# Designing an antibody against a RelE/ParE family toxin

The surface this antibody covers combines a stretch of β-sheet with neighbouring loops, one of them rich in acidic residues. It belongs to a type II toxin-antitoxin system toxin of the RelE/ParE family, from Burkholderiales.

Target: MRRFAVSVLPEAEADIREAFLWYRERSPLAADGFRSEVSEAIDDLAESAGVWPRDEDDVYRRVLRRFPYTIHYELAESVVNVLAVAHHSRRPGFWRDR

Starting antibody Fv: VH: QVQLQESGPGLVAPSQSLSITCTVSGFSLSDYAVNWVRQPPGKGLEWLGMIARKGSTYYNSALKSRLSISKDNSKSQVFLKMNSLHTDDTARYYCARQQGRVFRYWGQGTTVTVSS VL: DIVLTQSPASLSASVGETVTITCRASGNVNDYLAWYQQKQGKSPQLLVYYANRLVDGVPSRFSGSGSGTQYSLKINSLQPDDFGSYYCQHSKGRPYTFGGGTKLEIK

Structure prediction before any mutation:
């Protein structure tokens, strides 16, 4: 049984789609790689959500290996809420305003 | 396994200072923030302030001038100090461990009565 | 600071009835709203977080709902063990304010 139920908020799904389309215009191979890595990282949170670093507001971050993106999520009880999938140039905490 | 327990003076005279110790077990204070909440008799819950994992403190703005929160990670203790007590400060005082954005684990509370 | 207004302040109901407690926020709390139950002489206990998610072990007759500035806690098929006070709390940002509470008395 997976340790955590993972939910991806609509805004985070939009982040993924926006990044995918940006890569596809430049390299279809990179776009596929991005989609694969982000999907695997999110799926992996069902087992590993508690092990990643978090800020003072207890927002966790999982940095992707091959792409300059970070998955930002909250963890409460046994539920993961993915808040954002953000390029490293984005303002920290921007998801709180949307 | 997670536990918090408050220890305080019970009865305190007006104008004196209140000191309460929250002793924790089953977790490290370097991993979790601790919040202080009070409840006057027959009334609701009032957030007093908190100490973050890394030691930053935040306070209820109405009480900030009288409050001080500190901790000792090696002793697993969090401390609340309140100066210049009034009878209105009579309440049950709780510490609670923050988990995400909620207070999952609470101490049993300690009653402090401010009276001459 | 965000102010939470609970209603009603007190409520009497019979075992088996369904009751609803409301919490209105002075600003959008983006579902960062929790519900606590407090039985007389005891510490508060978390029931609901993120507006509608039950803590493990909380009976399914409890449910949270709402969004934005308006939230509710519903208790179906009220049991004697449900007697006590209920508080909403937001965690959109500090300070983490509580509602004024609702006292539920079972007749």
């Amino acid at each position: 049984m997976r340790r955590f139920a993972v939910s991806v908020l609509p805004e985070a799904e939009a982040d993924i789609r926006e990044a995918f389309l940006w890569y596809r215009e430049r390299s279809p191979l990179a776009a596929d790689g991005f989609r694969s890595e982000v999907s695997e990282a999110i799926d992996d949170l069902a087992e590993s959500a508690g092990v990643w670093p978090r800020d003072e507001d207890d927002v966790y971050r999982r940095v992707l290996r091959r792409f300059p993106y970070t998955i930002h999520y909250e963890l409460a009880e046994s539920v993961v809420n993915v808040l954002a999938v953000a390029h490293h140039s984005r303002r920290p905490g921007f998801w709180r305003d949307r | 396994q997670v536990q918090l327990q408050e220890s305080g003076p019970g009865l305190v005279a007006p104008s004196q200072s209140l000191s309460i110790t929250c002793t924790v077990s089953g977790f490290s204070l370097s991993d979790y923030a601790v919040n202080w909440v009070r409840q006057p008799p027959g009334k609701g819950l009032e957030w007093l302030g908190m100490i973050a994992r890394k030691g930053s403190t935040y306070y209820n703005s109405a009480l900030k001038s009288r409050l001080s929160i500190s901790k000792d990670n090696s002793k697993s203790q969090v401390f609340l100090k309140m100066n210049s007590l009034h009878t209105d400060d009579t309440a049950r005082y709780y510490c609670a461990r923050q988990q995400g954005r909620v207070f999952r684990y609470w101490g049993q509370g300690t009653t402090v009565t401010v009276s001459s | 600071d965000i102010v939470l207004t609970q209603s009603p302040a007190s409520l009497s109901a019979s075992v088996g009835e369904t009751v609803t407690i409301t919490c209105r926020a002075s600003g959008n709390v983006n579902d960062y709203l929790a519900w606590y139950q407090q039985k007389q002489g005891k510490s508060p206990q978390l029931l609901v977080y993120y507006a509608n998610r039950l803590v493990d072990g909380v009976p399914s007759r409890f449910s949270g709902s709402g969004s934005g500035t308006q939230y509710s806690l519903k208790i179906n098929s009220l049991q004697p063990d449900d007697f006590g006070s209920y508080y909403c709390q937001h965690s959109k940002g500090r300070p983490y304010t509580f509602g004024g509470g609702t006292k539920l008395e079972i007749k």

All structures and outcomes here come from computer modelling, not from measurement. Numbering is sequential along each chain. Antibody residues are marked VH or VL, and unmarked residues are the toxin's. Each round alters the best design so far, called the reference.

## Round 1

Does VL R94M make predicted binding tighter, looser or the same? Much looser. In CDR-L3, VL Arg94 forms a salt bridge with Asp57 in the acidic loop. Methionine is long but uncharged, so losing that pairing is the likely cause, although the variant cannot be placed reliably on the toxin.

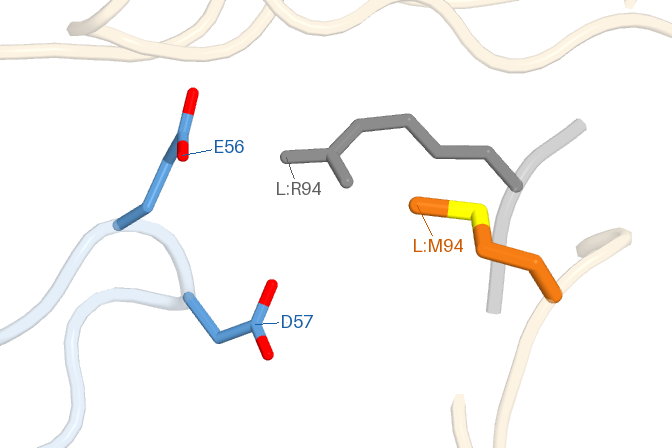
VL R94M near Glu56 and Asp57, with the old side chain gray, the new one orange and toxin residues blue. Each close-up shows one of several predicted models, with close polar atoms joined by dashes; the text follows the consensus of the predictions, so the two can differ.

## Round 2

Would a colleague be right to expect poorer binding from VH R53D with VL Y50L? Yes, by this prediction. VH Arg53 in CDR-H2 pairs with Asp58, and VL Tyr50 in CDR-L2 rests against Ala76. An aspartate may be repelled by the acidic loop, and leucine lacks the ring's broad face. With the pose uncertain, neither can be singled out.

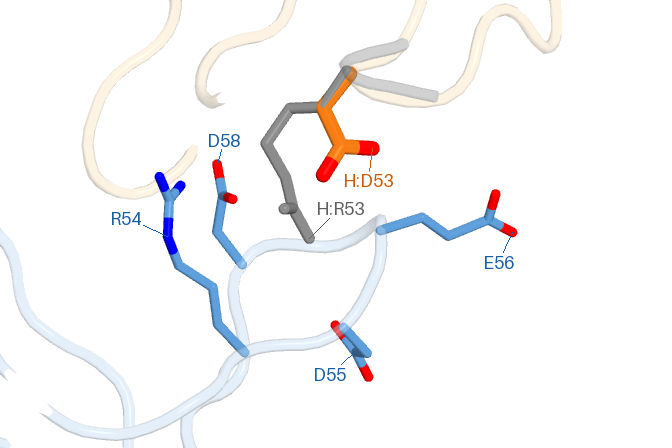
VH R53D, laid onto the earlier pose, beside Arg54, Asp55, Glu56 and Asp58.

## Round 3

What should we expect from VH D31A with VL R53Y? Binding is likely impaired. VH Asp31 in CDR-H1 makes a backbone hydrogen bond to Arg54, while VL Arg53 in CDR-L2 lies against Val79 and hydrogen-bonds to Asn81. Both changes remove a charge, but no dependable structure shows which matters.

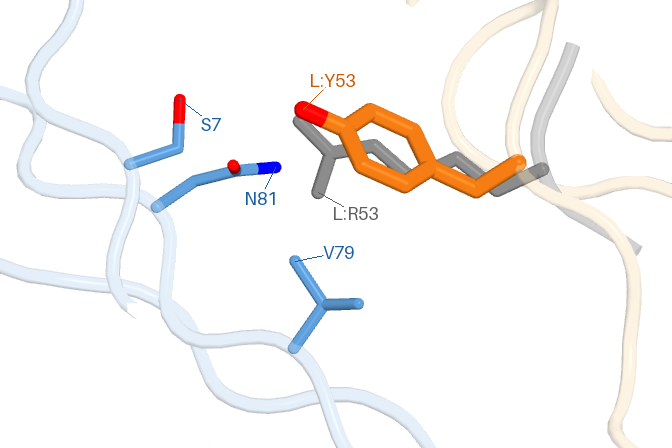
VL R53Y near Ser7, Val79 and Asn81.

## Round 4

Tighter, looser or the same with VL Y49K and VL R94G? Much looser, the model predicts. The framework residue VL Tyr49 covers Ala76 and Glu77 and hydrogen-bonds to the Ala76 backbone. Lysine replaces its ring with a flexible, charged chain, and glycine cannot bridge to Asp57. The pose is unresolved, and either loss could contribute.

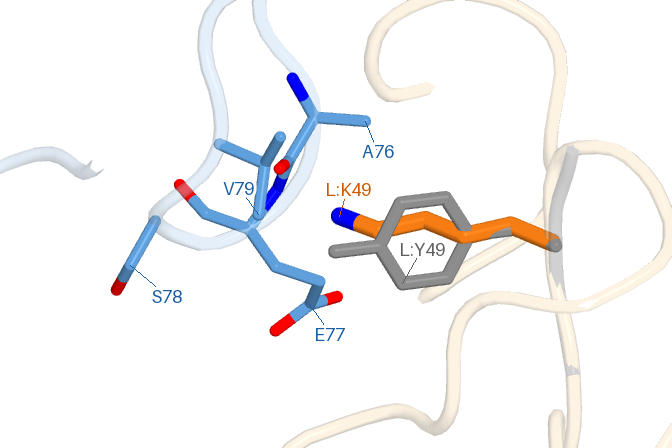
VL Y49K, laid onto the earlier pose, beside Ala76, Glu77, Ser78 and Val79.

## Round 5

Is it true that VL N30L with VL N52K binds more poorly? No, it is predicted to bind more strongly. VL residue 30 in CDR-L1 only grazes Arg96 and Arg98 before and after, and VL residue 52 in CDR-L2 never holds a lasting contact. The contacts do not explain the gain. Both changes enter the reference.

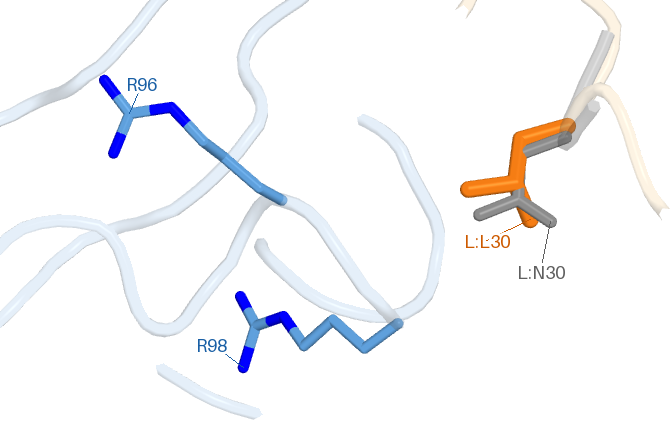
VL N30L near Arg96 and Arg98.

## Round 6

How is VH G100A with VL Y32F expected to fare? Binding is likely to be greatly impaired. VH Gly100 in CDR-H3 hydrogen-bonds to Asp58 through its backbone, and VL Tyr32 in CDR-L1 hydrogen-bonds to Glu74. One change adds a methyl group and the other removes a hydroxyl. Either could explain the loss, and the variant's placement is uncertain.

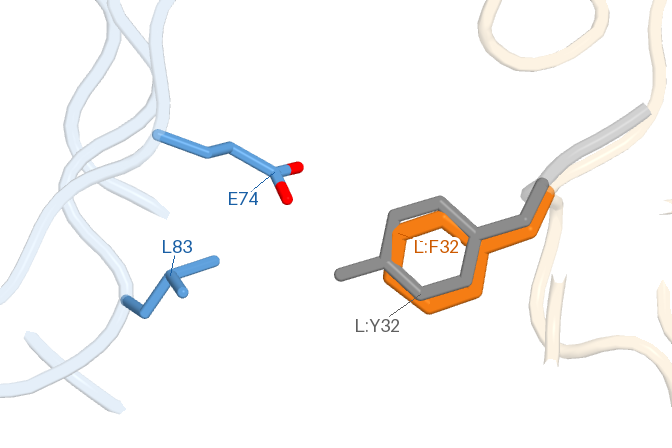
VL Y32F, laid onto the earlier pose, near Glu74 and Leu83.

## Round 7

What is the verdict on VH R53L? Tighter, in the model. The arginine pairs with Asp58 and hydrogen-bonds to the Asp55 backbone, but it also presses against the like-charged Arg54. Leucine keeps only the packing against Arg54. Meanwhile VH Asp31 gains a salt bridge to Arg54, and VH Lys54 engages Glu56. Relieving the repulsion probably outweighs the lost bonds. This becomes the reference.

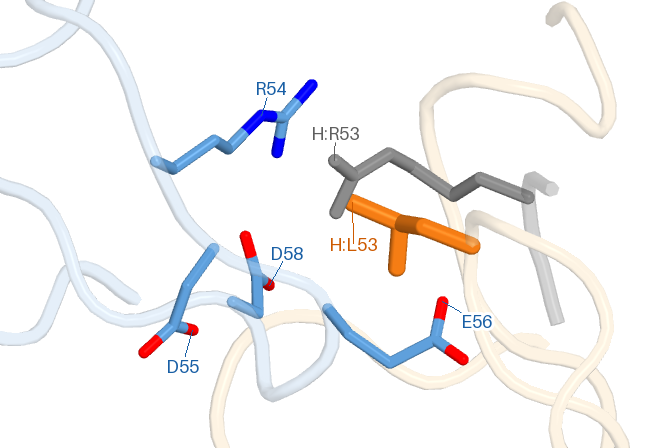
VH R53L among Arg54, Asp55, Glu56 and Asp58.

## Round 8

Should we believe that VH L53R with VL R53Y weakens binding? Yes, it is computed to be weaker. The restored arginine regains Asp58 but again crowds Arg54. VH Asp31 loses its salt bridge, and VH Lys54 and VH Ser56 lose backbone hydrogen bonds to Glu56. This largely reverses round 7, though the new tyrosine, lying against Val79, may share responsibility.

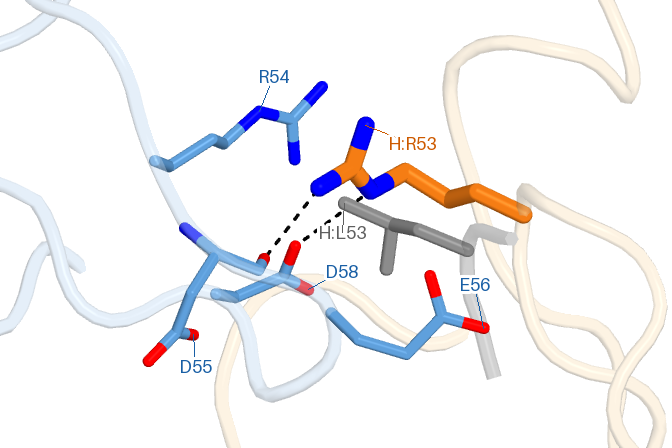
VH L53R beside Arg54, Asp55, Glu56 and Asp58.

## Round 9

What is the expected result of VL R53Y alone? Likely impaired binding. Arginine and tyrosine both lean on Val79 in the sheet, so the ring finds no new partner. The contacts give no clear reason for the decline.

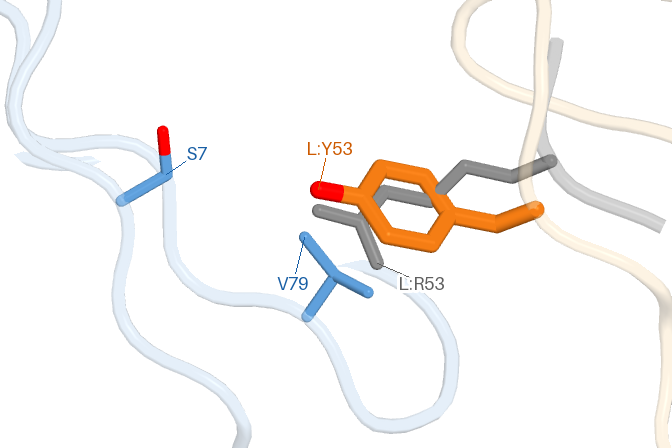
VL R53Y near Ser7 and Val79.

## Round 10

Do VL Y32F and VL K92R together tighten, loosen or preserve binding? They are predicted to loosen it greatly. Phenylalanine cannot hydrogen-bond to Glu74 and merely brushes it and Leu9, while VH Arg101 now lies against Glu74. VL residue 92 in CDR-L3 stays unengaged. The missing hydroxyl is the likelier cause, though it is not tested alone.

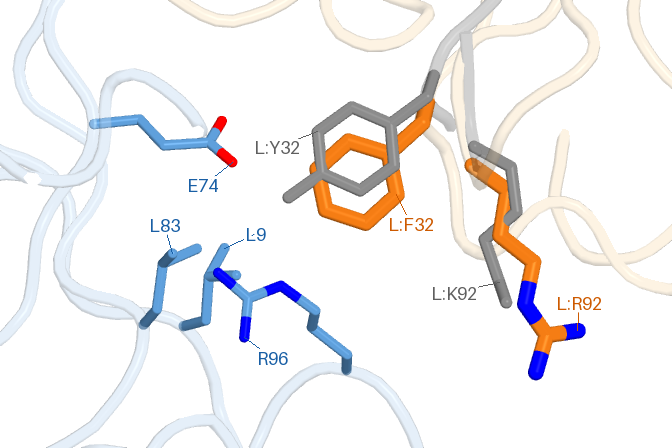
VL Y32F and VL K92R with Leu9, Glu74, Leu83 and Arg96.

## Round 11

Would you agree that VH A52S with VL R53M binds more poorly? The prediction does, by a wide margin. VH Ala52 in CDR-H2 sits against Glu56, and VL Arg53 against Val79. Serine makes the first position polar and methionine makes the second neutral, but without a trustworthy pose the cause stays open.

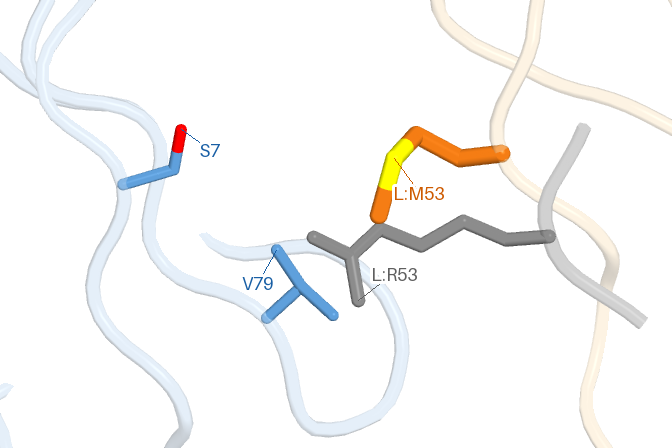
VL R53M near Ser7 and Val79.

## Round 12

What does the model expect of VH G100A alone? Greatly impaired binding. Alanine keeps the backbone bond to Asp58 and adds contact with Ala76, but its neighbours rearrange. VH Asp31 and VH Leu53 lose their salt bridge and packing with Arg54, and VH Lys54 loses its bond to Glu56. New contacts, including VH Tyr58 with Glu56, do not compensate. Even a methyl group seems to upset the fit.

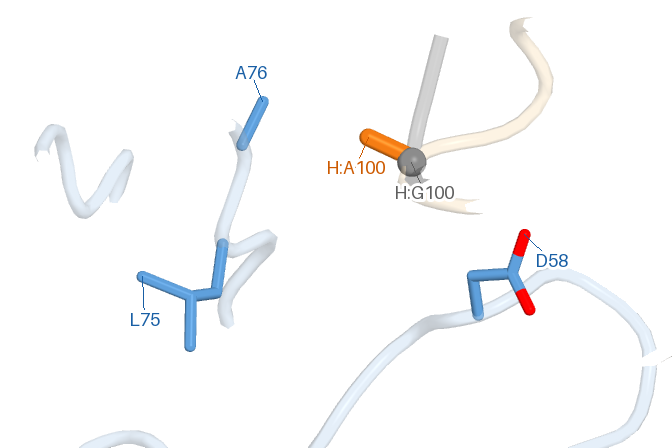
VH G100A near Asp58, Leu75 and Ala76.

## Round 13

Tighter, looser or unchanged with VH S56H and VH G100Y? Far looser, as modelled, with no settled pose. VH Ser56 in CDR-H2 holds Glu56 through backbone and side-chain hydrogen bonds, a geometry that bulkier histidine may not match. Tyrosine also puts a ring where even alanine is poorly tolerated, so both changes are suspect.

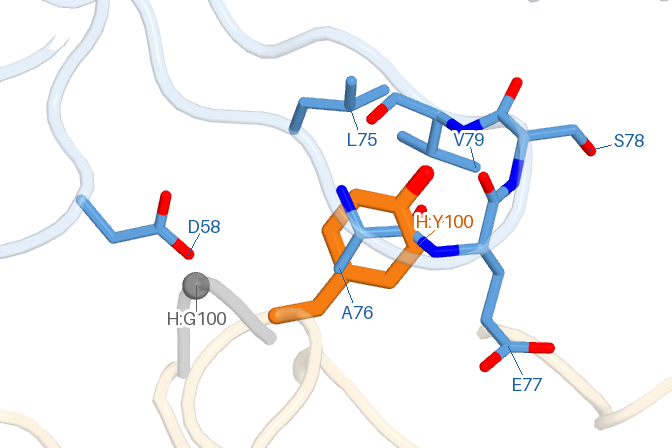
VH G100Y, laid onto the earlier pose, beside Asp58 and Leu75 through Val79.

## Round 14

Is a colleague right to suspect poorer binding from VH G100N with VL R94W? Yes, predicted binding is far poorer. Asparagine adds bulk near Asp58, and tryptophan offers Asp57 no positive charge. No reliable pose emerges, but both positions have already proved sensitive to single changes.

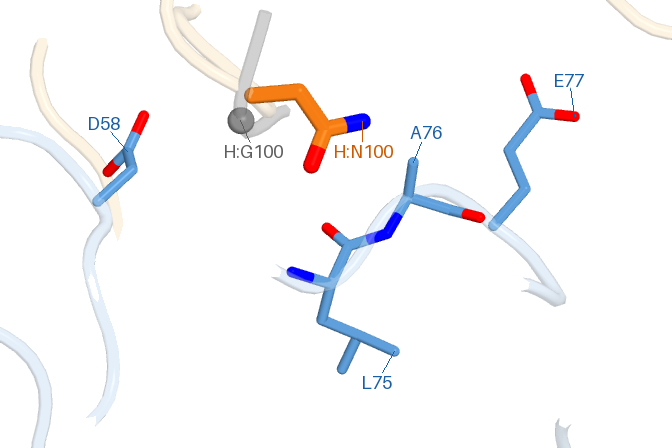
VH G100N near Asp58, Leu75, Ala76 and Glu77.

## Round 15

What is the outlook for VH D31N with VL R53I? Binding is likely much impaired. Asparagine resembles aspartate but cannot form the salt bridge to Arg54, and isoleucine puts a shorter, branched chain by Val79. The pose is doubtful, and the two effects cannot be separated.

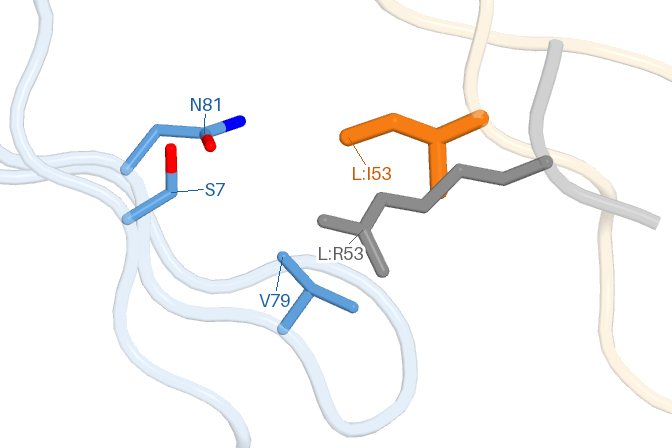
VL R53I near Ser7, Val79 and Asn81.

## Round 16

Does VH Q99N bind more tightly, more loosely or the same? Much more loosely, by prediction. In CDR-H3, VH Gln99 lies against Ala76 and hydrogen-bonds to the Glu77 backbone. Asparagine carries the same amide on a chain one carbon shorter and only skims Leu75, Ala76 and Glu77. Reach appears to be what matters.

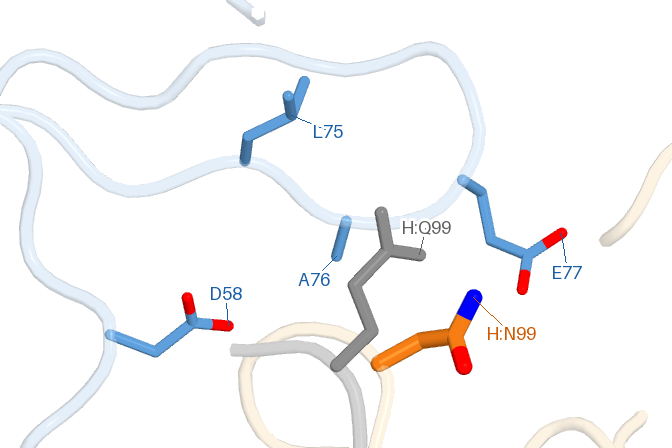
VH Q99N near Asp58, Leu75, Ala76 and Glu77.

## Round 17

Is it true that VL D31V with VL R53Y binds more poorly? No, it is predicted to bind far more strongly. In CDR-L1, VL Asp31 has no lasting partner, whereas valine makes a hydrophobic contact with Leu9. The tyrosine takes over the contact with Val79. VH Leu53 now meets Glu56 and VH Gln99 reaches Leu75, while VH Lys54 loses its backbone bond to Glu56. Since VL R53Y alone scores below the same reference, the valine probably drives the gain, perhaps helped by the ring. Both changes are kept.

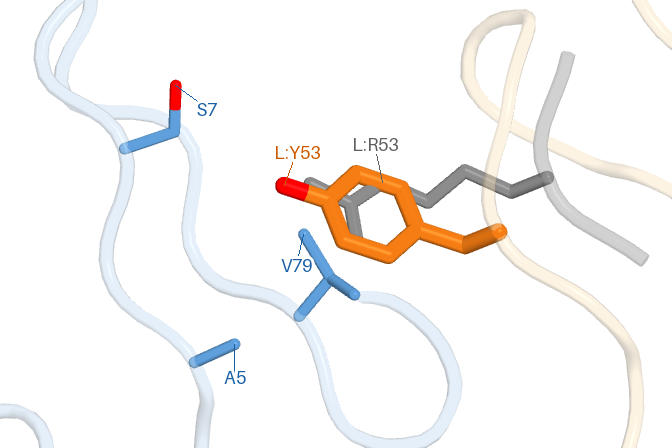
VL R53Y near Ala5, Ser7 and Val79.

## What this target wants

The best design is that of round 17, carrying VH R53L with VL N30L, D31V, N52K and R53Y. Its interface is modelled with confidence, and its predicted binding is far stronger than at the start.

Final sequence: VH: QVQLQESGPGLVAPSQSLSITCTVSGFSLSDYAVNWVRQPPGKGLEWLGMIALKGSTYYNSALKSRLSISKDNSKSQVFLKMNSLHTDDTARYYCARQQGRVFRYWGQGTTVTVSS VL: DIVLTQSPASLSASVGETVTITCRASGNVLVYLAWYQQKQGKSPQLLVYYAKYLVDGVPSRFSGSGSGTQYSLKINSLQPDDFGSYYCQHSKGRPYTFGGGTKLEIK

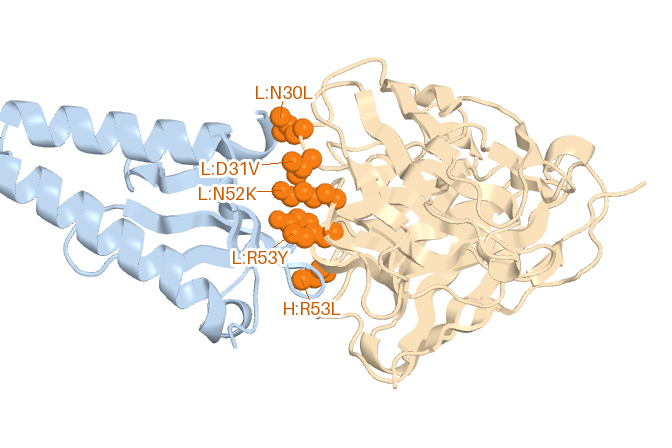
The final complex, with the toxin pale blue, the antibody pale orange and side chains that differ from the start as orange spheres.

Along the acidic loop, the predictions favor individually matched charges: VL Arg94 for Asp57, and VH Asp31 for Arg54. They favor leucine over arginine at VH 53, and glycine at VH 100, whose backbone meets Asp58. VH Ala52 and VH Ser56 sit against Glu56, though neither is changed alone.

Over the sheet and nearby loops, they favor the reach of VH Gln99, a hydrophobic VL Val31 against Leu9 and, less certainly, the VL Tyr32 hydroxyl for Glu74. VL Tyr49 and VL Tyr50 cover the stretch around Ala76 and Val79, while VH Arg101 and VH Arg104, both untested, pair with Glu74 and Glu77.

The predictions argue against a positive charge pressed against Arg54, any added bulk at VH 100, a shorter amide at VH 99 and losing the charge at VL 94. They favor tyrosine at VL 53 only alongside VL Val31.